# Shaping a nanobody around a loop phenylalanine

A phenylalanine sits on a loop of our target, a PH domain-containing protein from Sordariomycetes fungi, and the starting nanobody surrounds it with aromatic side chains. All structures and outcomes here are computed rather than measured, so real binding may differ.

Target sequence: MMKPLYNAFIRTHHITSRKKVQRLRHAAQVLQVDFVMLRFGGAPGLMYVESQSEEAVAEWVAAVHSLRYKDYRCLRKPSPVQAAEFGAQADANIAVERLGDGFHEIYSVAEFGKQIDLRGLRDWWQKAMGYKSE

Starting nanobody: QVQLQESGGGLVQAGGSLRLSCAASGNTSRIYKMGWYRQAPGKEREFVAAIFSGGSTKYADSVKGRFTISRDNAKNTVYLQMNSLKPEDTAVYYCASNFGRYWGQGTQVTVSS

Predicted structure:
Amino acid sequence: MMKPLYNAFIRTHHITSRKKVQRLRHAAQVLQVDFVMLRFGGAPGLMYVESQSEEAVAEWVAAVHSLRYKDYRCLRKPSPVQAAEFGAQADANIAVERLGDGFHEIYSVAEFGKQIDLRGLRDWWQKAMGYKSE
Amino acid sequence: QVQLQESGGGLVQAGGSLRLSCAASGNTSRIYKMGWYRQAPGKEREFVAAIFSGGSTKYADSVKGRFTISRDNAKNTVYLQMNSLKPEDTAVYYCASNFGRYWGQGTQVTVSS
Repeated sequence: MMKPLYNAFIRTHHITSRKKVQRLRHAAQVLQVDFVMLRFGGAPGLMYVESQSEEAVAEWVAAVHSLRYKDYRCLRKPSPVQAAEFGAQADANIAVERLGDGFHEIYSVAEFGKQIDLRGLRDWWQKAMGYKSE
Repeated sequence: QVQLQESGGGLVQAGGSLRLSCAASGNTSRIYKMGWYRQAPGKEREFVAAIFSGGSTKYADSVKGRFTISRDNAKNTVYLQMNSLKPEDTAVYYCASNFGRYWGQGTQVTVSS
């Protein structure tokens, strides 16, 4: 019982190529990644991935890198999520609006951040975005 | 999917102890976090304690030093040892996994003064 959760977080200038998004969707299917969401549209481009397979997360991130998005930065590299990164307040949140497993497109930074908060990673997210000091 | 079954609730006098169990069944390999939450009458459900896949734990401030969460991975079971119980600990206690993805049905804990 209980395996680690691995995740990663990527920022780009933008995400507007349907061809690239479809290649990433296909990669997630082949690699059996549990959850991906990306913020489609103009700046900033944001992508979040999680899986209980470290290799799946790492290979999916490599696929993103290979597509040469403008201003690509992996703000949180593939790694196990630490207990200290989970906030107690998120446990009390109602999970009704939390996106389930799969590949999701999101169209605002606010909604993207909300989904991270619903996963208990609000502090992790704020540090990654530069809203809060490391 | 995953099913969670709580047990061990009951009536206890203030200062007493109680141990709750949460047995998980089904696709338990999908669990990365197990936790306990409680809901007192007229109040919102609140976090009590959690244990993560690596063995790390977290506690609400109101229970630190009195409650201990532990696990037995071979039995797919998580425990909540509750010591030095107070009347304000009275609530329905729920086992949950993965930030509320799966919930048990709850077990009543009543602490009399």

Each variant is compared with the reference, the best design so far. Residues are numbered sequentially along each chain, not by an antibody scheme, and CDR1 to CDR3 are the nanobody's binding loops.

## Tyr32→Val

The binder's Tyr32, in CDR1, rests against target Leu5 and Phe86, the loop phenylalanine. For this binder, Tyr32→Val is predicted to hinder binding. The variant has no reliable placement on the target, perhaps because valine cannot span the same hydrophobic surface.

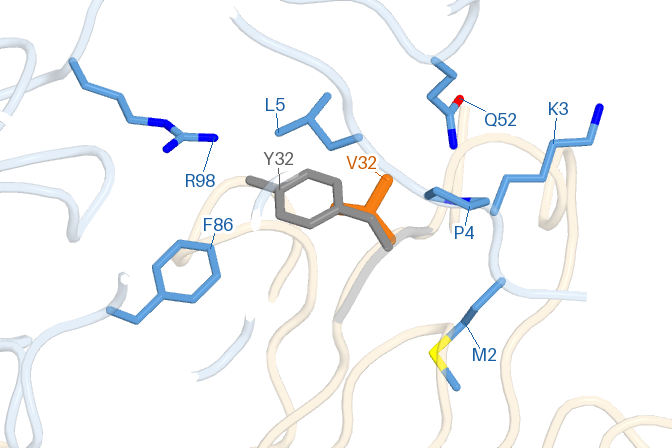
Tyr32→Val near target Leu5 and Phe86, with the old side chain gray, the new one orange and target residues blue. Only one of the repeated predictions is pictured each time, with dashes for its possible hydrogen bonds; a bond that most other predictions lack is treated as absent in the text.

## Asn98→Tyr

In CDR3, Asn98 hydrogen-bonds through its backbone to target Arg98. The Asn98→Tyr mutation is expected to compromise affinity. No convincing bound arrangement emerges. Tyrosine could offer the same backbone bond, so its bulk is the likelier problem.

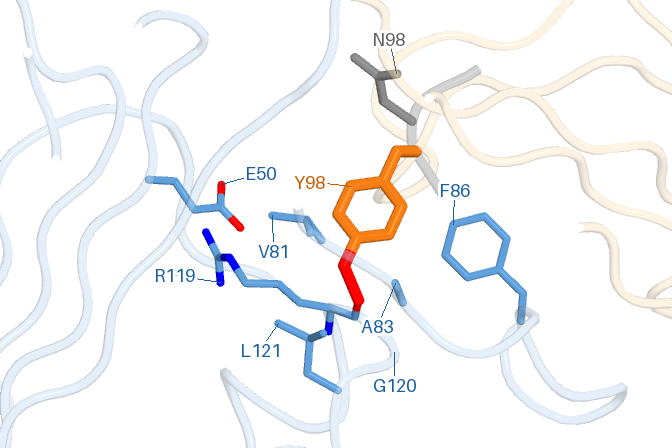
Asn98→Tyr near target Phe86, Arg119 and Gly120.

## Phe99→Val

Next door, binder Phe99 lies against target Phe86, Arg119 and Gly120. Placed in the reference, Phe99→Val shifts predicted binding unfavorably. The docking becomes uncertain, suggesting that this version of the interface relies on the ring. The starting design remains the reference.

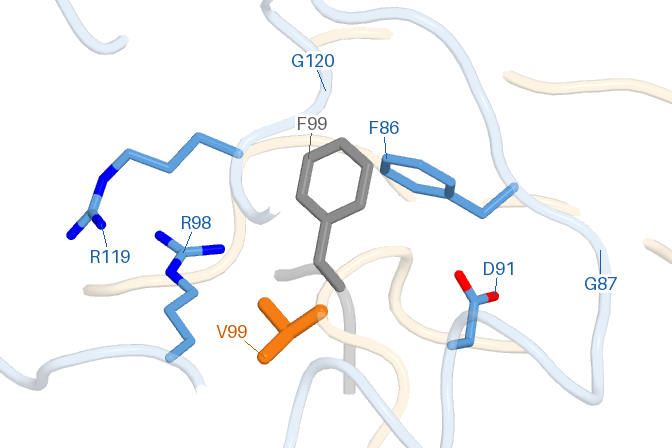
Phe99→Val beside target Phe86, Arg119 and Gly120.

## Ser53→Gly

Ser53, in CDR2, presses against the target's N-terminal Met2, Lys3 and Pro4. For this binder, Ser53→Gly is predicted to help binding greatly, and it is carried forward.

Glycine only grazes that segment, and binder Ile31 loses a backbone hydrogen bond to target Lys3. However, binder Lys33, Ile51 and Phe52 gain contacts with target Phe86, Met2 and Val81, respectively. Removing the side chain may let its neighbors settle closer.

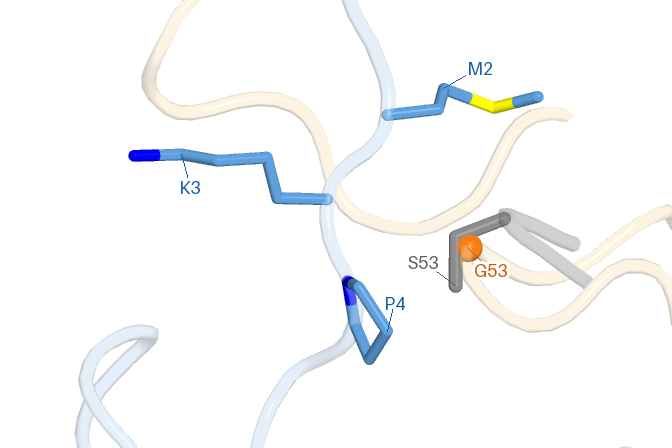
Ser53→Gly beside target Met2, Lys3 and Pro4.

## Phe52→Thr

Phe52 of CDR2 now covers target Val81, Gln82, Ala83 and Phe86. The Phe52→Thr mutation boosts predicted affinity and joins the reference.

Threonine still touches Ala83 and Phe86. Binder Tyr32 gains contact with target Phe86, binder Phe99 reaches target Ile94, and the binder's Ile31 backbone bonds to target Gln52. A smaller residue here probably lets the other loops fit better.

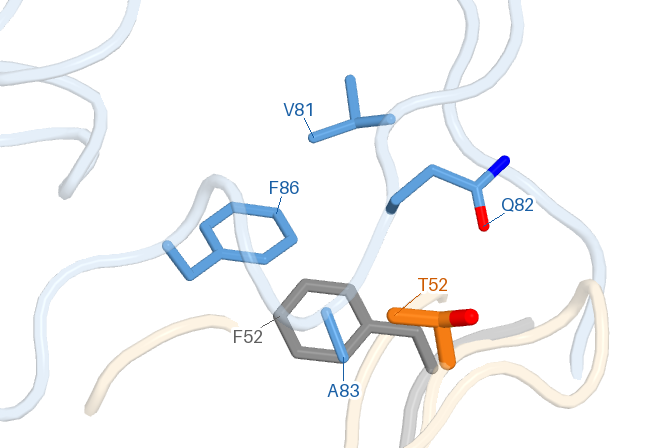
Phe52→Thr beside target Val81, Gln82, Ala83 and Phe86.

## Gly53→Thr

Binder Gly53 only brushes target Met2, Lys3 and Pro4. Placed in the reference, Gly53→Thr shifts modelled binding sharply for the worse. The complex has no dependable geometry, plausibly because a branched side chain crowds the target's N-terminus.

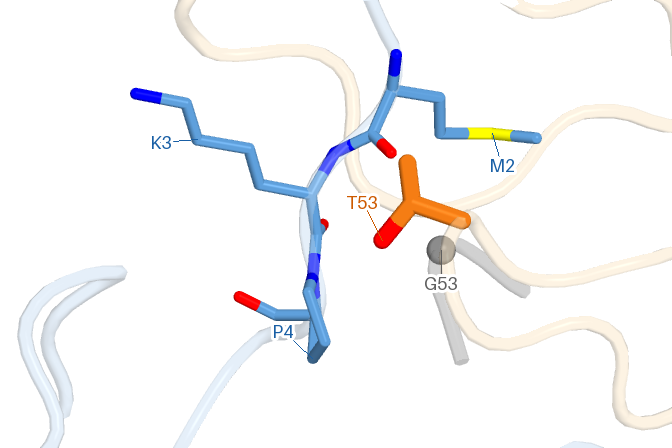
Gly53→Thr, laid onto the earlier design's pose, beside target Met2, Lys3 and Pro4.

## Phe99→Tyr

Binder Phe99 currently contacts target Gly87, Ile94, Leu118, Arg119 and Gly120. For this binder, Phe99→Tyr is expected to hinder binding.

Tyrosine lies against target Arg98 and Arg119, while binder Tyr32 loses its hold on target Phe86 and Arg98. The added hydroxyl may redirect the ring at a cost that new framework contacts do not repay.

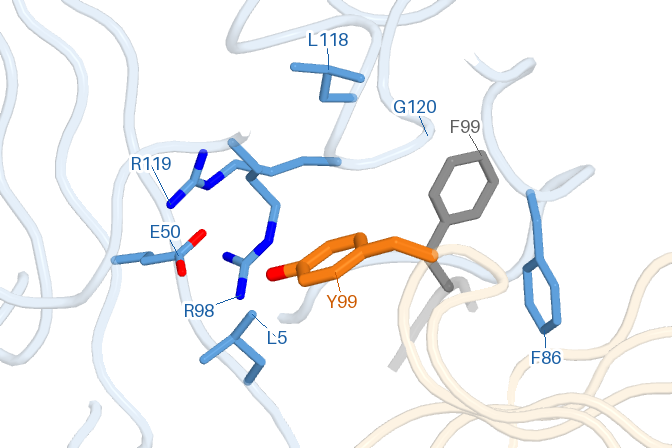
Phe99→Tyr among target Phe86, Arg98, Leu118 and Arg119.

## Arg30→Asn

Arg30, in CDR1, forms salt bridges with target Asp34 and Asp101 and a hydrogen bond with Gln52. The Arg30→Asn mutation severely compromises predicted affinity.

Asparagine merely skims Gln52, and binder Phe99 loses target Ile94. Losing arginine's polar contacts may matter in this reference, or asparagine itself may suit the loop poorly.

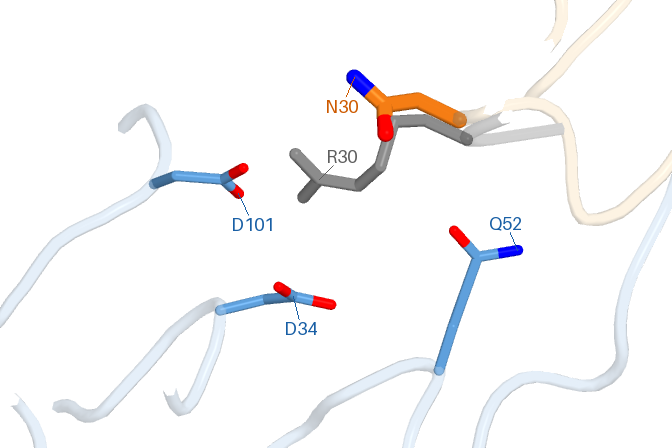
Arg30→Asn near target Asp34, Gln52 and Asp101.

## Gly53→Ala

Alanine adds just a methyl group where binder Gly53 skirts target Met2, Lys3 and Pro4. In the reference, Gly53→Ala causes a large unfavorable shift in computed binding.

Alanine makes fuller contact with that segment, but binder Tyr32 loses target Phe86 and Arg98. Even a methyl seems to act as a wedge, improving local packing while disturbing the wider fit.

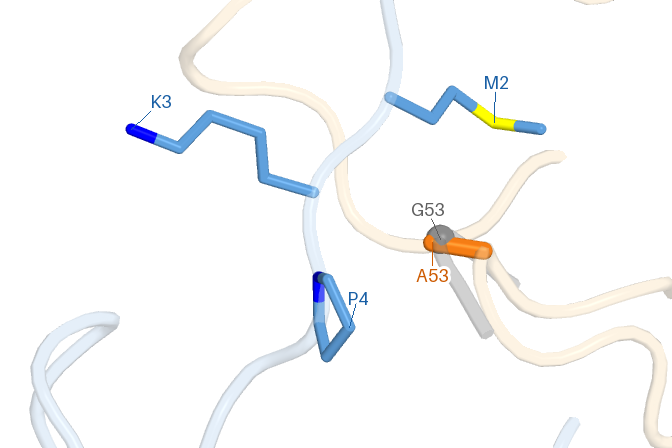
Gly53→Ala beside target Met2, Lys3 and Pro4.

## Lys58→Asn

Lys58 of CDR2 leans on target Ala83 and hydrogen-bonds to the backbone of Phe86. For this binder, Lys58→Asn is predicted to hinder binding badly. Asparagine touches target Ala83 and Ala84 but misses the bond, probably for lack of reach.

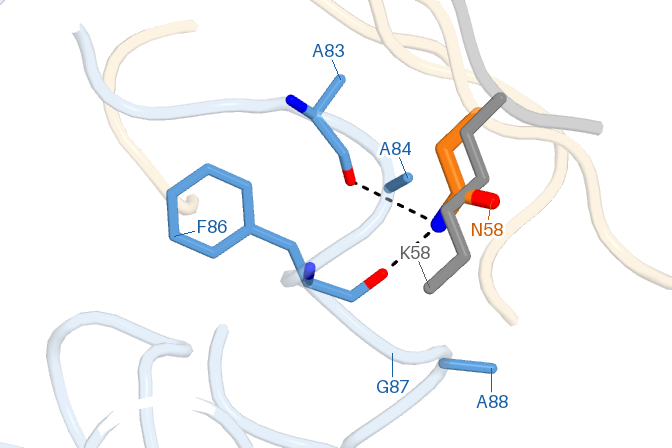
Lys58→Asn beside target Ala83, Ala84 and Phe86.

## Ser56→Phe

Also in CDR2, Ser56 hydrogen-bonds to target Gln82 and the backbone of Ala83. The Ser56→Phe mutation compromises modelled affinity.

The ring settles against target Val81 and Gln82 but cannot replace the hydroxyl's bonds. Binder Lys33 gains hydrogen bonds while Tyr32 and Phe47 lose contacts, so the cost may be partly indirect.

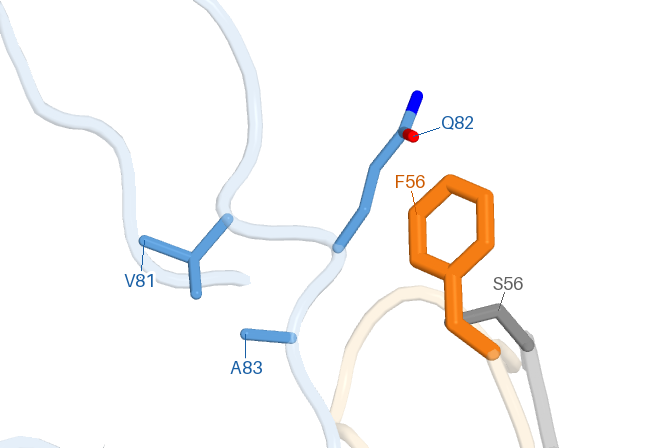
Ser56→Phe beside target Val81, Gln82 and Ala83.

## Lys33→Gln

Lys33, in CDR1, lies against target Phe86. Placed in the reference, Lys33→Gln shifts predicted binding favorably, and it is kept.

Glutamine preserves that contact. The backbones of binder Ser29 and Asn98 bond to target Gln52 and Arg98, respectively, and binder Phe99 reaches target Ala90. A neutral amide may be easier to bury here than a positive charge.

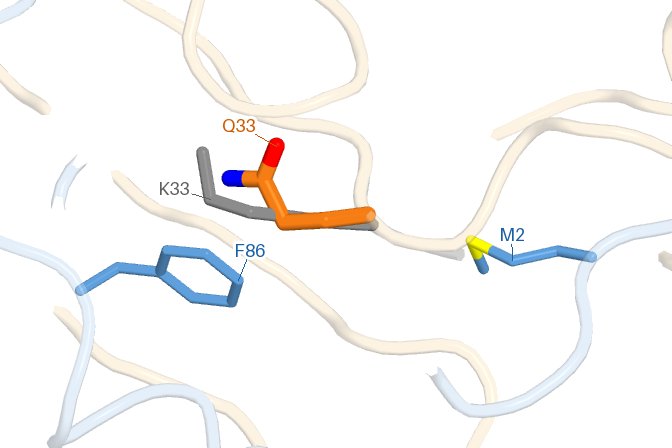
Lys33→Gln near target Met2 and Phe86.

## Lys58→Ser

Binder Lys58 still touches target Ala83 and bonds to the Phe86 backbone. For this binder, Lys58→Ser is expected to hinder binding severely. Serine keeps only the Ala83 contact. Both shorter replacements lose the same hydrogen bond, which points to the value of lysine's length.

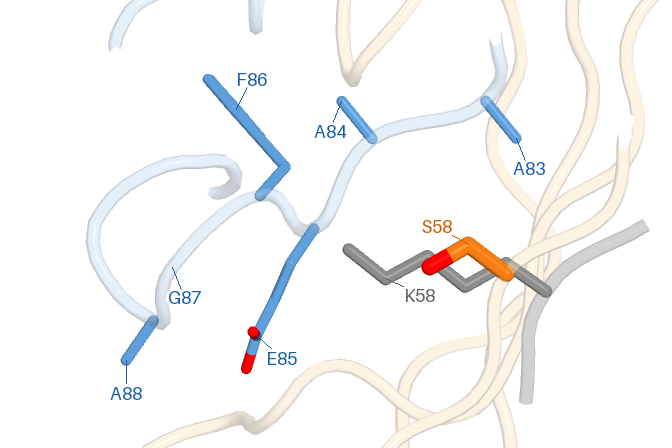
Lys58→Ser beside target Ala83 and Phe86.

## Phe99→Val in the current reference

Binder Phe99 now touches a broad patch, including target Phe86, Ala90, Ile94 and Arg119. Here the Phe99→Val mutation boosts computed affinity and is carried forward.

Valine keeps only Phe86 and Arg119, while the binder's framework gains a Tyr37 hydrogen bond to the target's Gln89 backbone and an Arg45 contact with Ala90. The same mutation fares poorly in the starting design, so the intervening mutations, taken together, apparently make the ring dispensable.

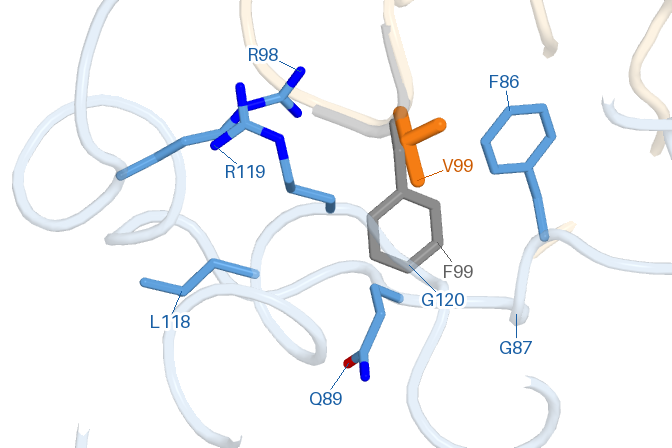
Phe99→Val among target Phe86, Gln89 and Arg119.

## Ser29→Glu

Ser29 of CDR1 has only glancing contact with target Met1 and Gln52. Placed in the reference, Ser29→Glu leaves predicted binding about where it was, and it is not adopted. Glutamate bonds to Gln52 through its backbone, so its charged side chain probably adds little.

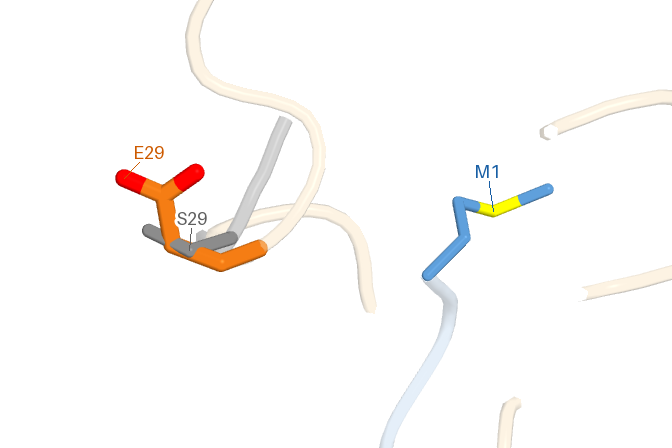
Ser29→Glu near target Met1.

## Arg30→Thr

Binder Arg30 retains its salt bridges to target Asp34 and Asp101. For this binder, Arg30→Thr is predicted to be roughly binding-neutral, and arginine stays.

Threonine loses both bridges and only brushes target Gln52. The bridges thus look dispensable here. The contacts do not settle why asparagine fares so much worse in an earlier reference.

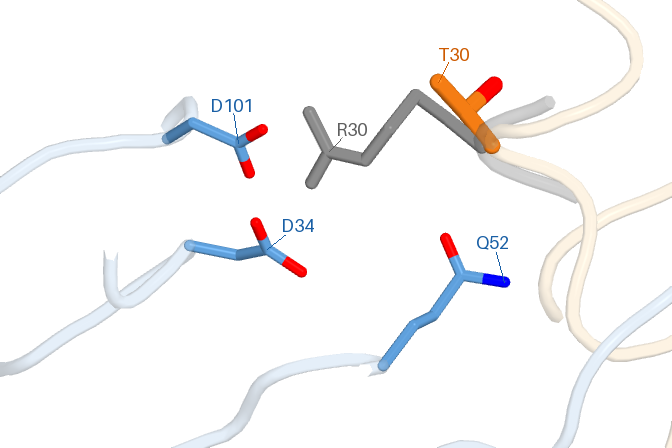
Arg30→Thr near target Asp34, Gln52 and Asp101.

## Gly100→Asp

Gly100, in CDR3, lightly touches target Ile94 and Ala95 on a helix. The Gly100→Asp mutation compromises expected affinity.

Aspartate finds no stable partner, the nanobody shifts, and its Tyr32 loses target Gln52 and Phe86. A charge may be unwelcome beside this nonpolar patch, or the loop may need glycine's flexibility.

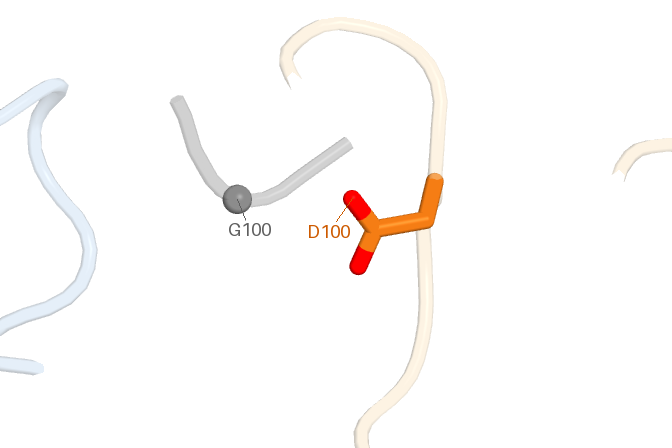
Gly100→Asp, with the old binder laid onto the new pose and no target residue close enough to draw.

## Tyr32→Trp

Binder Tyr32 contacts target Leu5, Gln52 and Phe86 and hydrogen-bonds to Arg98. Placed in the reference, Tyr32→Trp shifts predicted binding strongly for the worse.

Tryptophan keeps Leu5 and Phe86 but loses Gln52 and the hydrogen bond, and binder Val99 loses target Arg119. With valine also disfavored, tyrosine's ring size and hydroxyl look well matched to this spot.

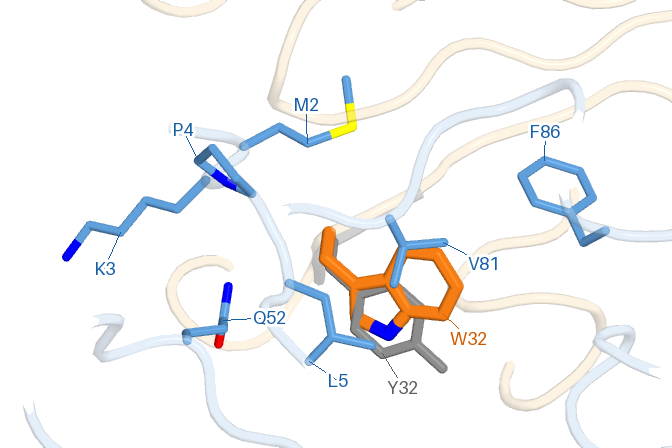
Tyr32→Trp among target Leu5, Gln52 and Phe86.

## What this target wants from a binder

The best design combines Lys33→Gln, Phe52→Thr, Ser53→Gly and Phe99→Val. It is predicted to bind far better than the start, with a confidently modelled interface.

Final sequence: QVQLQESGGGLVQAGGSLRLSCAASGNTSRIYQMGWYRQAPGKEREFVAAITGGGSTKYADSVKGRFTISRDNAKNTVYLQMNSLKPEDTAVYYCASNVGRYWGQGTQVTVSS

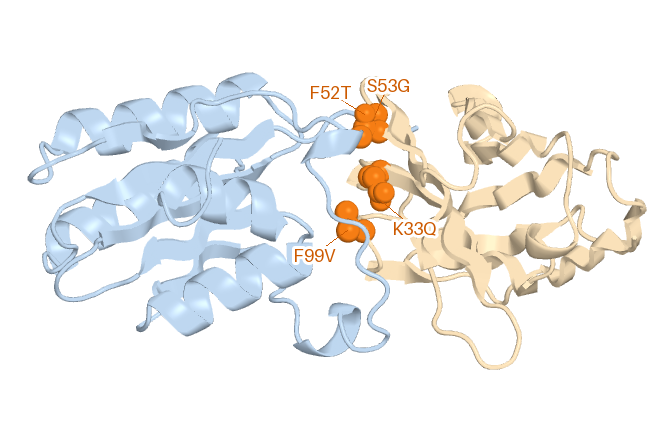
The final complex, with the target pale blue, the binder pale orange and side chains that differ from the start as orange spheres.

The predictions favor surrounding target Phe86 with tyrosine at binder position 32, neutral glutamine at 33 and compact threonine at 52. Valine at 99 completes the group, but is favored only in the design already carrying the other mutations.

They also favor hydrogen bonds to the target's backbone in this region, from a long lysine at 58 and a small serine at 56. Facing the target's N-terminus, position 53 does best as glycine, with serine, alanine and threonine all far behind. Positions 29 and 30 appear more tolerant in the final design, though asparagine at 30 warrants caution.

The changes to avoid are new aromatic bulk at binder positions 56 and 98, tyrosine at 99, aspartate at 100 and shorter residues at 58. Above all, the predictions favor leaving room for the whole interface to settle, even when an individual side chain touches less of the target.